Nanobody against a ParB/sulfiredoxin domain protein: what each replacement does at the interface

The chemical problem here is a mixed surface. The target is a ParB/sulfiredoxin domain-containing protein from the TACK group of archaea, and the sequence below may be only one domain of it. The site combines a helix carrying acidic, basic and greasy side chains with loops that offer serines, leucines and a phenylalanine. A binder has to bury the greasy parts, satisfy the polar groups between them and avoid setting like charges against each other. The binder is a nanobody of 118 residues.

Every structure and binding effect described here comes from computation, not from an experiment, so read them all as predictions.

Target sequence: MTVFVLEILLLDISNLLSHENVVKDRVASLSSRILRDGFIKKAIAVDKSSFVVLDGHHRVEAARKIGLRRIPAIVLDYSSERVIVTPYNIRKEDVIRAALEGKRFPPKTTRHMISLEGHLFHISRIEPDVRLDIKALR
Starting nanobody: QVQLQESGGGLVQAGGSLRLSCAASGTTVSENIMGWYRQAPGKERELVAGILRNGGTVYADSVKSRFTISRDNAKNTVYLQMNSLKPEDTAVYYCAAYLPYGSRKKYWGQGTQVTVSS

Structure prediction before any mutation:
Amino acid sequence: MTVFVLEILLLDISNLLSHENVVKDRVASLSSRILRDGFIKKAIAVDKSSFVVLDGHHRVEAARKIGLRRIPAIVLDYSSERVIVTPYNIRKEDVIRAALEGKRFPPKTTRHMISLEGHLFHISRIEPDVRLDIKALR
Amino acid sequence: QVQLQESGGGLVQAGGSLRLSCAASGTTVSENIMGWYRQAPGKERELVAGILRNGGTVYADSVKSRFTISRDNAKNTVYLQMNSLKPEDTAVYYCAAYLPYGSRKKYWGQGTQVTVSS
Repeated sequence: MTVFVLEILLLDISNLLSHENVVKDRVASLSSRILRDGFIKKAIAVDKSSFVVLDGHHRVEAARKIGLRRIPAIVLDYSSERVIVTPYNIRKEDVIRAALEGKRFPPKTTRHMISLEGHLFHISRIEPDVRLDIKALR
Repeated sequence: QVQLQESGGGLVQAGGSLRLSCAASGTTVSENIMGWYRQAPGKERELVAGILRNGGTVYADSVKSRFTISRDNAKNTVYLQMNSLKPEDTAVYYCAAYLPYGSRKKYWGQGTQVTVSS
């Protein structure tokens, strides 16, 4: 199976661009879990060229809420035909424009998919599991 | 320290053209997401055009096919070519740089006035 070879980076949360609003209760629940665990479990997905968050908006906001400065991320080429945004009436340009303009979509408006060997999966399939102590992310 | 200096604004007849320039210092335009924004009196600032680190571009629907963003890396400058100008394009135009690394997320120029007469 050929997969993306992806480096995990610690990105400064202040440099990330969100394209979608979050659900407050989910952010609160997730931030409590992270504090209880003491570590981040999964990297988010971010575009290489724009630093627009493709997946993990709630993780970004939860990390911000508990005072983290950095978050583990994989950096993808969003222009790749293997990365697909749904629903069909939303283009990648719309996502980038929303993020750059600061006019975020409502929660759960977009869903990012990845094509692997002719099959379509949610992009979270390629987000690595991590175990990063939150003390190292302040 | 990052500085962005816009130029090229002015008064132009409808149907005319202008080219805006944004000269950057203290940062490299090709390492940034560069953008042009505009704000008319009493309106919210809106994105006009953006150019990504990989050279990809985005445009507001209202300016698509009439405006072109570009950059000249040797001059460390970003341009906005504005053709077929309309009175509704009248605004102050701002250059912006988004630094994915460093101490600040976004830098703004001072703005340049574009006025399109009917």

Numbering simply runs along each chain, so it does not follow the usual antibody schemes.

In the starting model, the nanobody's CDR2 lies along the target's helix and the neighboring serine loop. Leu52 packs against the target's Ser49, Ser50 and Ile96, Val58 against its Glu93 and Ile96, and Asn54 hydrogen-bonds to its Ser49. CDR3 covers another patch, with Tyr98 on the target's Leu17, and Pro100 and Tyr101 on its Phe51. From the framework, Leu47 packs on the target's Arg97, Leu100 and Glu101, while Glu46 sits near Glu101, a like charge. This design is the first baseline.

Trial 1. The replacement is R104G, late in CDR3, and it is predicted to be beneficial, so it becomes the baseline. Arg104 makes only slight contact with the target's Asn15. With Gly104, the binder's backbone at this position hydrogen-bonds to Asn15. Elsewhere, the salt bridge between the binder's Glu44 and the target's Lys103 disappears, so the gain comes despite a lost charge pair. A plausible reason is that removing a long side chain lets the backbone come closer to the target.

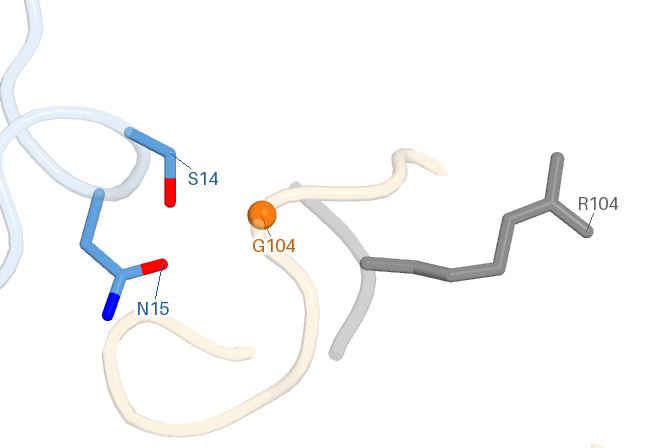
Close-up of R104G with the target's Ser14 and Asn15, showing the old side chain in gray, the new one in orange and the target's residues in blue. These views use one predicted model apiece and draw its polar contacts as dashes; the text counts only contacts that most of the models share.

Trial 2. Y98F, in CDR3, removes one hydroxyl group and is predicted to be neutral, so the baseline stays. In the baseline, the Tyr98 side chain hydrogen-bonds to the backbone of the target's Asn15 and packs on Asn15 and Leu17. Phe98 shows no steady contact with the target at all. Those losses would suggest a penalty, and the contacts do not explain why none is predicted.

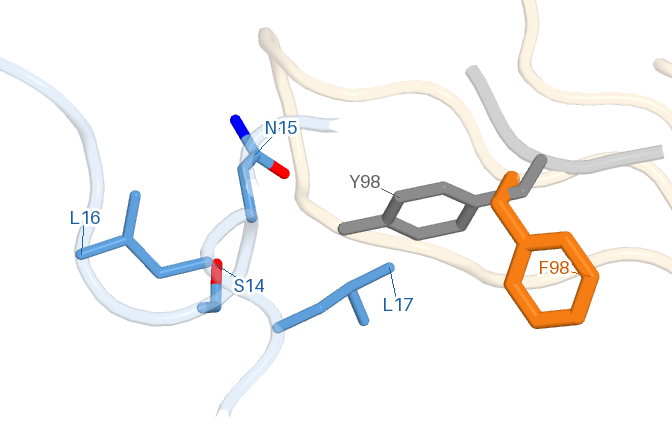
Close-up of Y98F with the target's Ser14, Asn15, Leu16 and Leu17.

Trial 3. Next comes Y59F, at the end of CDR2. It is predicted to be neutral, and the baseline is kept. Tyr59 meets the target through its backbone, which hydrogen-bonds to Arg97 on the helix. Phe59 keeps that bond and adds another backbone hydrogen bond, to the target's Glu93. Since the tyrosine hydroxyl has no listed contact with the target, losing it probably costs little.

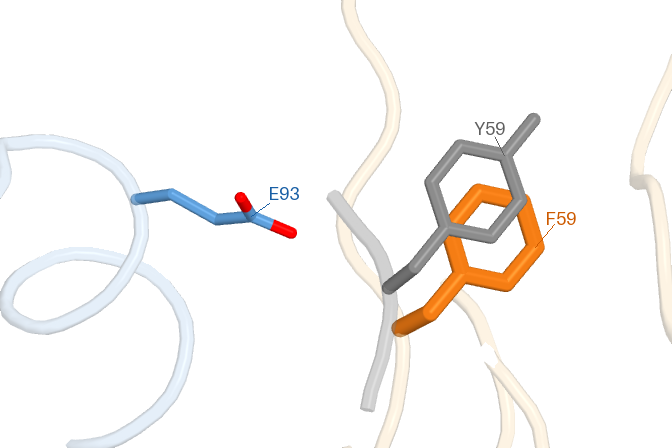
Close-up of Y59F with the target's Glu93.

Trial 4. V58Y puts a large aromatic side chain in CDR2 where a small greasy one was, and it is predicted to be strongly deleterious. The baseline does not change. Val58 packs against Glu93 and Ile96 on the target's helix. With Tyr58, the model no longer places the nanobody on the target with any confidence, so there are no new contacts to interpret. The likeliest reason is size, with too little room beside the helix for a tyrosine.

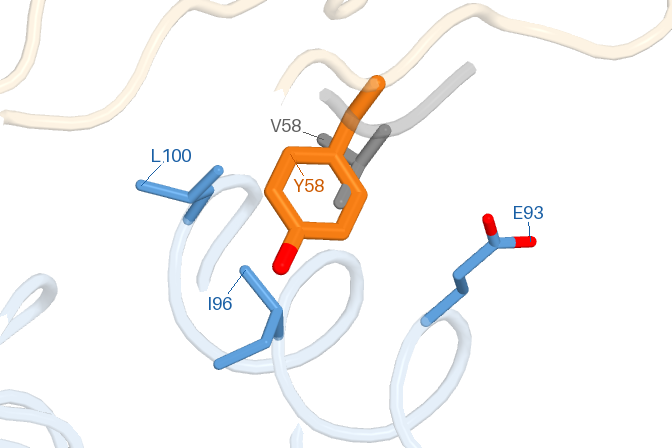
Close-up of V58Y with the target's Glu93, Ile96 and Leu100.

Trial 5. P100S, in CDR3, exchanges a greasy ring for a small polar side chain. It is predicted to be neutral, leaving the baseline as it was. Pro100 packs on the target's Phe51, and its backbone hydrogen-bonds to Asn15. Ser100 keeps the backbone bond but loses the packing. The Tyr98 side chain also loses its hydrogen bond to the backbone of Asn15, while the binder's Ser103 gains a backbone hydrogen bond to the target's Ser14. These gains and losses may roughly offset each other.

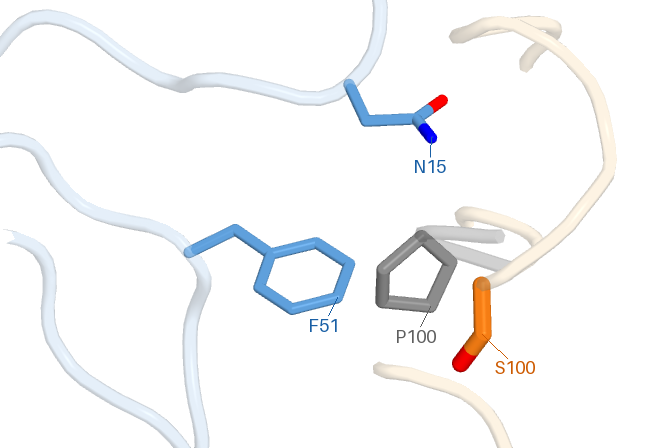
Close-up of P100S with the target's Asn15 and Phe51.

Trial 6. With L52I, in CDR2, one greasy side chain replaces another of the same size but a different shape. It is predicted to be beneficial and is carried forward as the baseline. Leu52 packs on the target's Ser50 and Ile96, and Ile52 packs on both of these and on Ser49. Nearby, the backbone of the binder's Arg53 bonds to the backbone of Ser49, Val58 also packs on Arg97, and the Tyr98 side chain hydrogen-bonds to the backbone of Ser14. The branched shape of isoleucine may simply fit this pocket better.

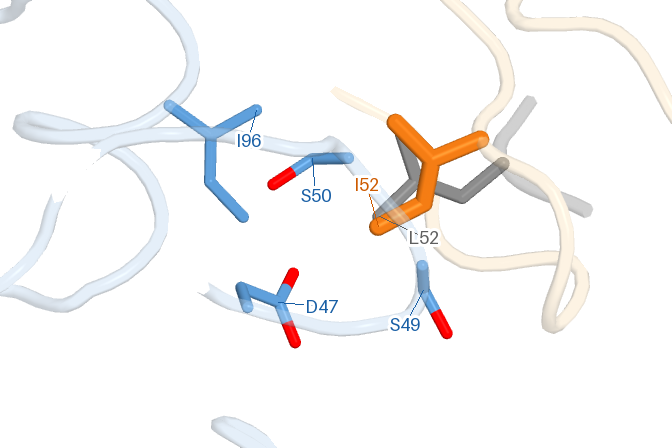
Close-up of L52I with the target's Asp47, Ser49, Ser50 and Ile96.

Trial 7. Y101L, in CDR3, trades an aromatic side chain for a smaller aliphatic one and is predicted to be neutral. The baseline stands. Tyr101 packs on the target's Phe51, and so does Leu101. Either side chain can apparently supply the greasy contact this spot uses, with no clear need for an aromatic ring.

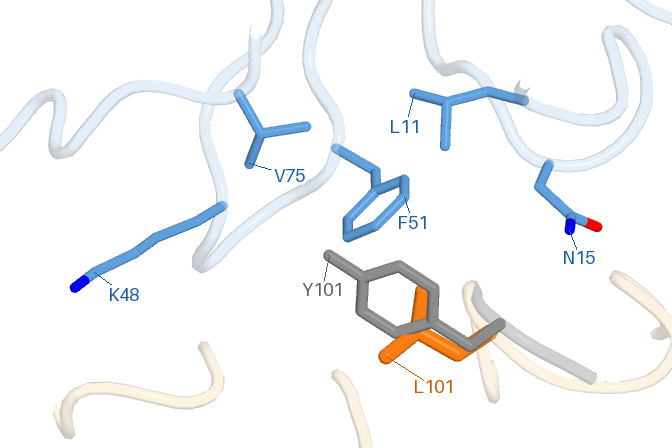
Close-up of Y101L with the target's Leu11, Asn15, Lys48, Phe51 and Val75.

Trial 8. I52T returns to the CDR2 position changed in trial 6, this time with a smaller side chain that carries a hydroxyl. The replacement is predicted to be strongly deleterious, so Ile52 remains in the baseline. Ile52 packs on the target's Ser49, Ser50 and Ile96, whereas Thr52 keeps only the contact with Ser49. Threonine is branched like isoleucine, so the loss probably reflects its smaller greasy surface and added polarity.

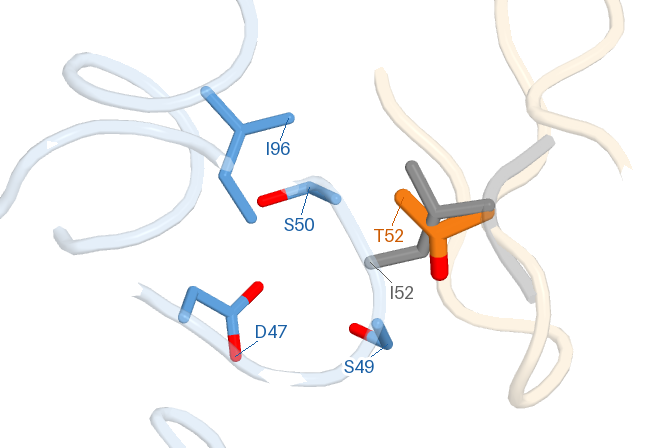
Close-up of I52T with the target's Asp47, Ser49, Ser50 and Ile96.

Trial 9. At the same position, I52G removes the side chain entirely. This too is predicted to be strongly deleterious, and the baseline is unchanged. The packing of Ile52 on Ser49, Ser50 and Ile96 has nothing to replace it, and the model cannot settle on a reliable placement for the variant. The simplest inference is that the site needs greasy bulk here.

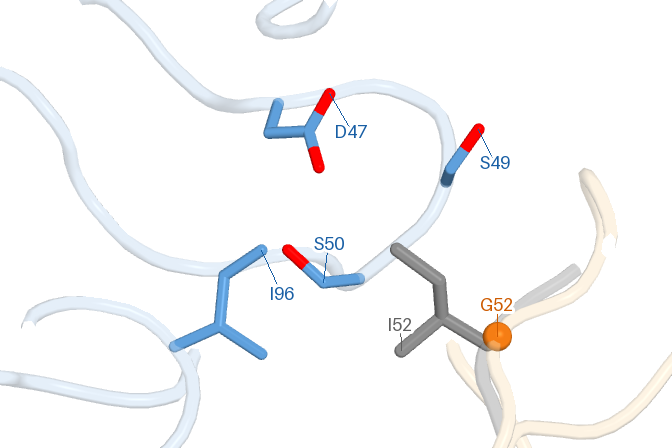
Close-up of I52G, with the variant laid onto the earlier design's pose, and the target's Asp47, Ser49, Ser50 and Ile96.

Trial 10. N54S, also in CDR2, swaps one polar side chain for a shorter one. It is predicted to be deleterious, though less severely than the two replacements at position 52, and the baseline keeps Asn54. Asn54 both hydrogen-bonds to the target's Ser49 and packs on it. Ser54 comes only lightly into contact with that residue. Serine can still form hydrogen bonds, so its shorter reach is the likely weakness.

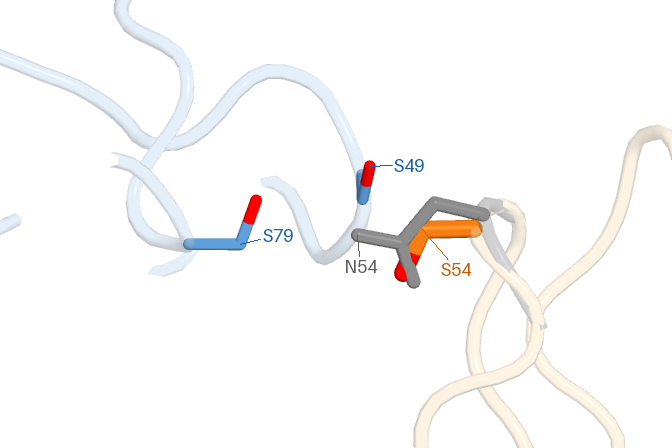
Close-up of N54S with the target's Ser49 and Ser79.

Trial 11. L99I, in CDR3, is another exchange between greasy side chains of equal size. It is predicted to be beneficial and becomes the baseline. Both Leu99 and Ile99 make only slight contact with the target's Asn15, and no other contact changes. The interface therefore does not explain the gain. An effect on the shape of the CDR3 loop is possible, but nothing here shows it.

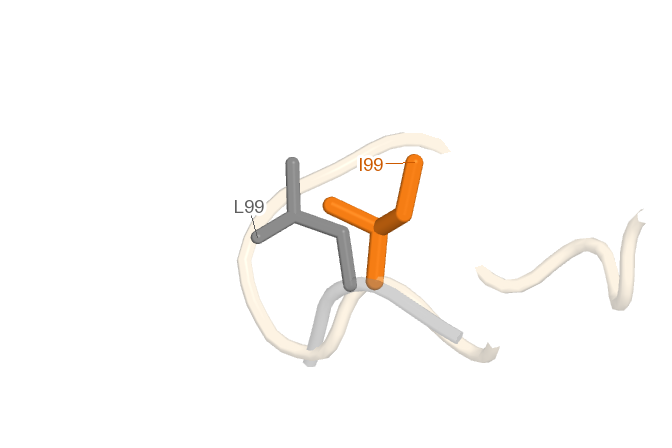
Close-up of L99I, where no target residue is close enough to be drawn.

Trial 12. Y59I, in CDR2, replaces an aromatic side chain with a branched aliphatic one, and the predicted effect is neutral. The baseline holds. The backbone hydrogen bond from position 59 to the target's Arg97 survives. The binder's Asp61 gains a salt bridge with Arg97, and the binder's Glu46 no longer sits close to the target's Glu101. Both shifts look favorable on charge grounds, yet no net gain is predicted, and the contacts do not say why.

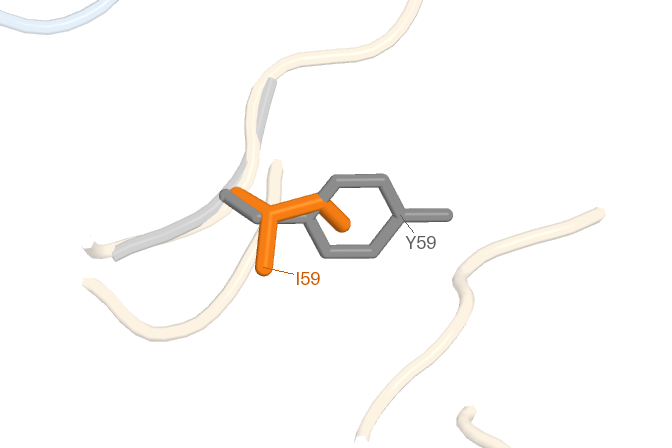
Close-up of Y59I, where no target residue is close enough to be drawn.

Trial 13. Y101L is tried again, now on a baseline that carries Ile99. It is once more predicted to be neutral, and Tyr101 stays. As before, both the tyrosine and the leucine pack on the target's Phe51. The agreement between the two backgrounds supports the inference that this contact needs a greasy surface more than a particular shape.

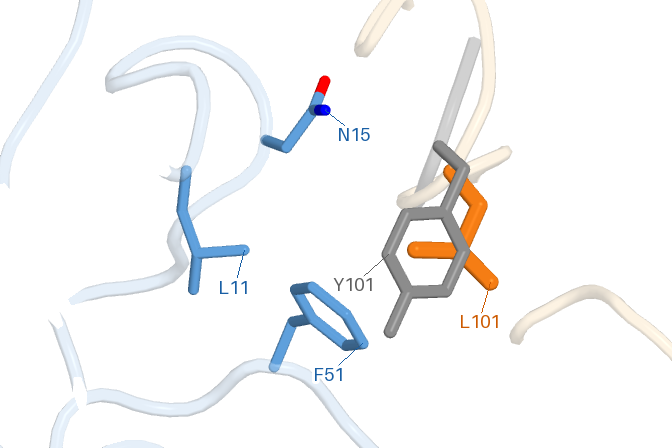
Close-up of Y101L in the later baseline, with the target's Leu11, Asn15 and Phe51.

Trial 14. Y59L gives position 59 a flexible aliphatic side chain. The prediction is again neutral, and the baseline is retained. Tyr59 has its backbone hydrogen bond to the target's Arg97, while Leu59 only grazes that residue. The like-charge approach of Glu46 to the target's Glu101 also goes away. Losing a bond and relieving a repulsion may balance out, though that is only a guess.

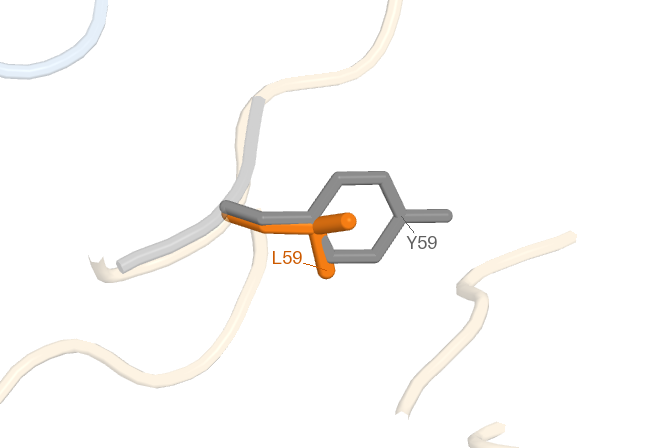
Close-up of Y59L, where no target residue is close enough to be drawn.

Trial 15. T57S, in CDR2, removes one methyl group and is predicted to be neutral, so the baseline does not move. Neither Thr57 nor Ser57 has a steady contact with the target. A small change away from the interface would be expected to matter little.

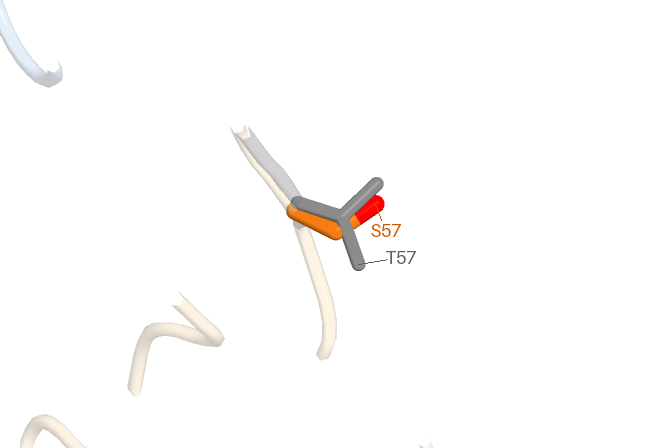
Close-up of T57S, where no target residue is close enough to be drawn.

The best design overall is the baseline set in trial 11, which carries R104G, L52I and L99I. It is predicted to bind far better than the starting nanobody, and its modelled interface is a confident one.

Final nanobody: QVQLQESGGGLVQAGGSLRLSCAASGTTVSENIMGWYRQAPGKERELVAGIIRNGGTVYADSVKSRFTISRDNAKNTVYLQMNSLKPEDTAVYYCAAYIPYGSGKKYWGQGTQVTVSS

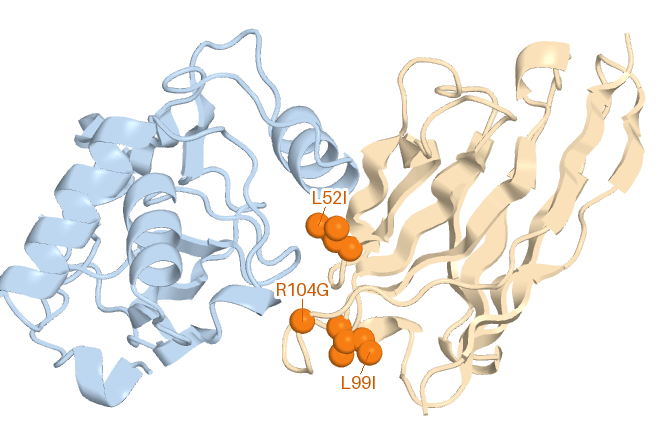
The whole final complex, with the target in pale blue, the binder in pale orange and the side chains that differ from the start as orange spheres.

What this target wants from a binder, as far as the predictions go, is a greasy, well-shaped CDR2 beside its helix and serine loop. Position 52 is the clearest case. Isoleucine is favored over leucine, while threonine and glycine are both heavily penalized, so the advice is to keep a branched, fully greasy side chain against Ser49, Ser50 and Ile96. Position 58 is best left as a small greasy residue beside Glu93 and Ile96, since the one larger side chain tried, tyrosine, is strongly disfavored. Position 54 favors asparagine, which reaches the target's Ser49 where serine falls short.

CDR3 is more forgiving. Position 101 accepts tyrosine or leucine against the target's Phe51, and position 100 accepts proline or serine while its backbone holds Asn15. Position 98 tolerates the loss of its hydroxyl, even though Tyr98 makes several contacts in the final model. Glycine is favored over arginine at position 104, where the backbone meets Asn15. Isoleucine is favored over leucine at position 99, for reasons the contacts leave open.

Position 59 accepts tyrosine, phenylalanine, isoleucine or leucine, so its side chain seems to matter little, and position 57 looks equally undemanding. The framework adds Leu47, packed on Arg97, Leu100 and Glu101, and Tyr37, whose side chain hydrogen-bonds to the backbone of Leu100, although neither was varied. Two like-charge approaches remain in the final model, the binder's Glu46 near the target's Glu101 and its Lys64 near Arg91. Replacing either binder residue is untested. Above all, the predictions favor avoiding polar or missing side chains at position 52, excess bulk at position 58 and a shortened side chain at position 54.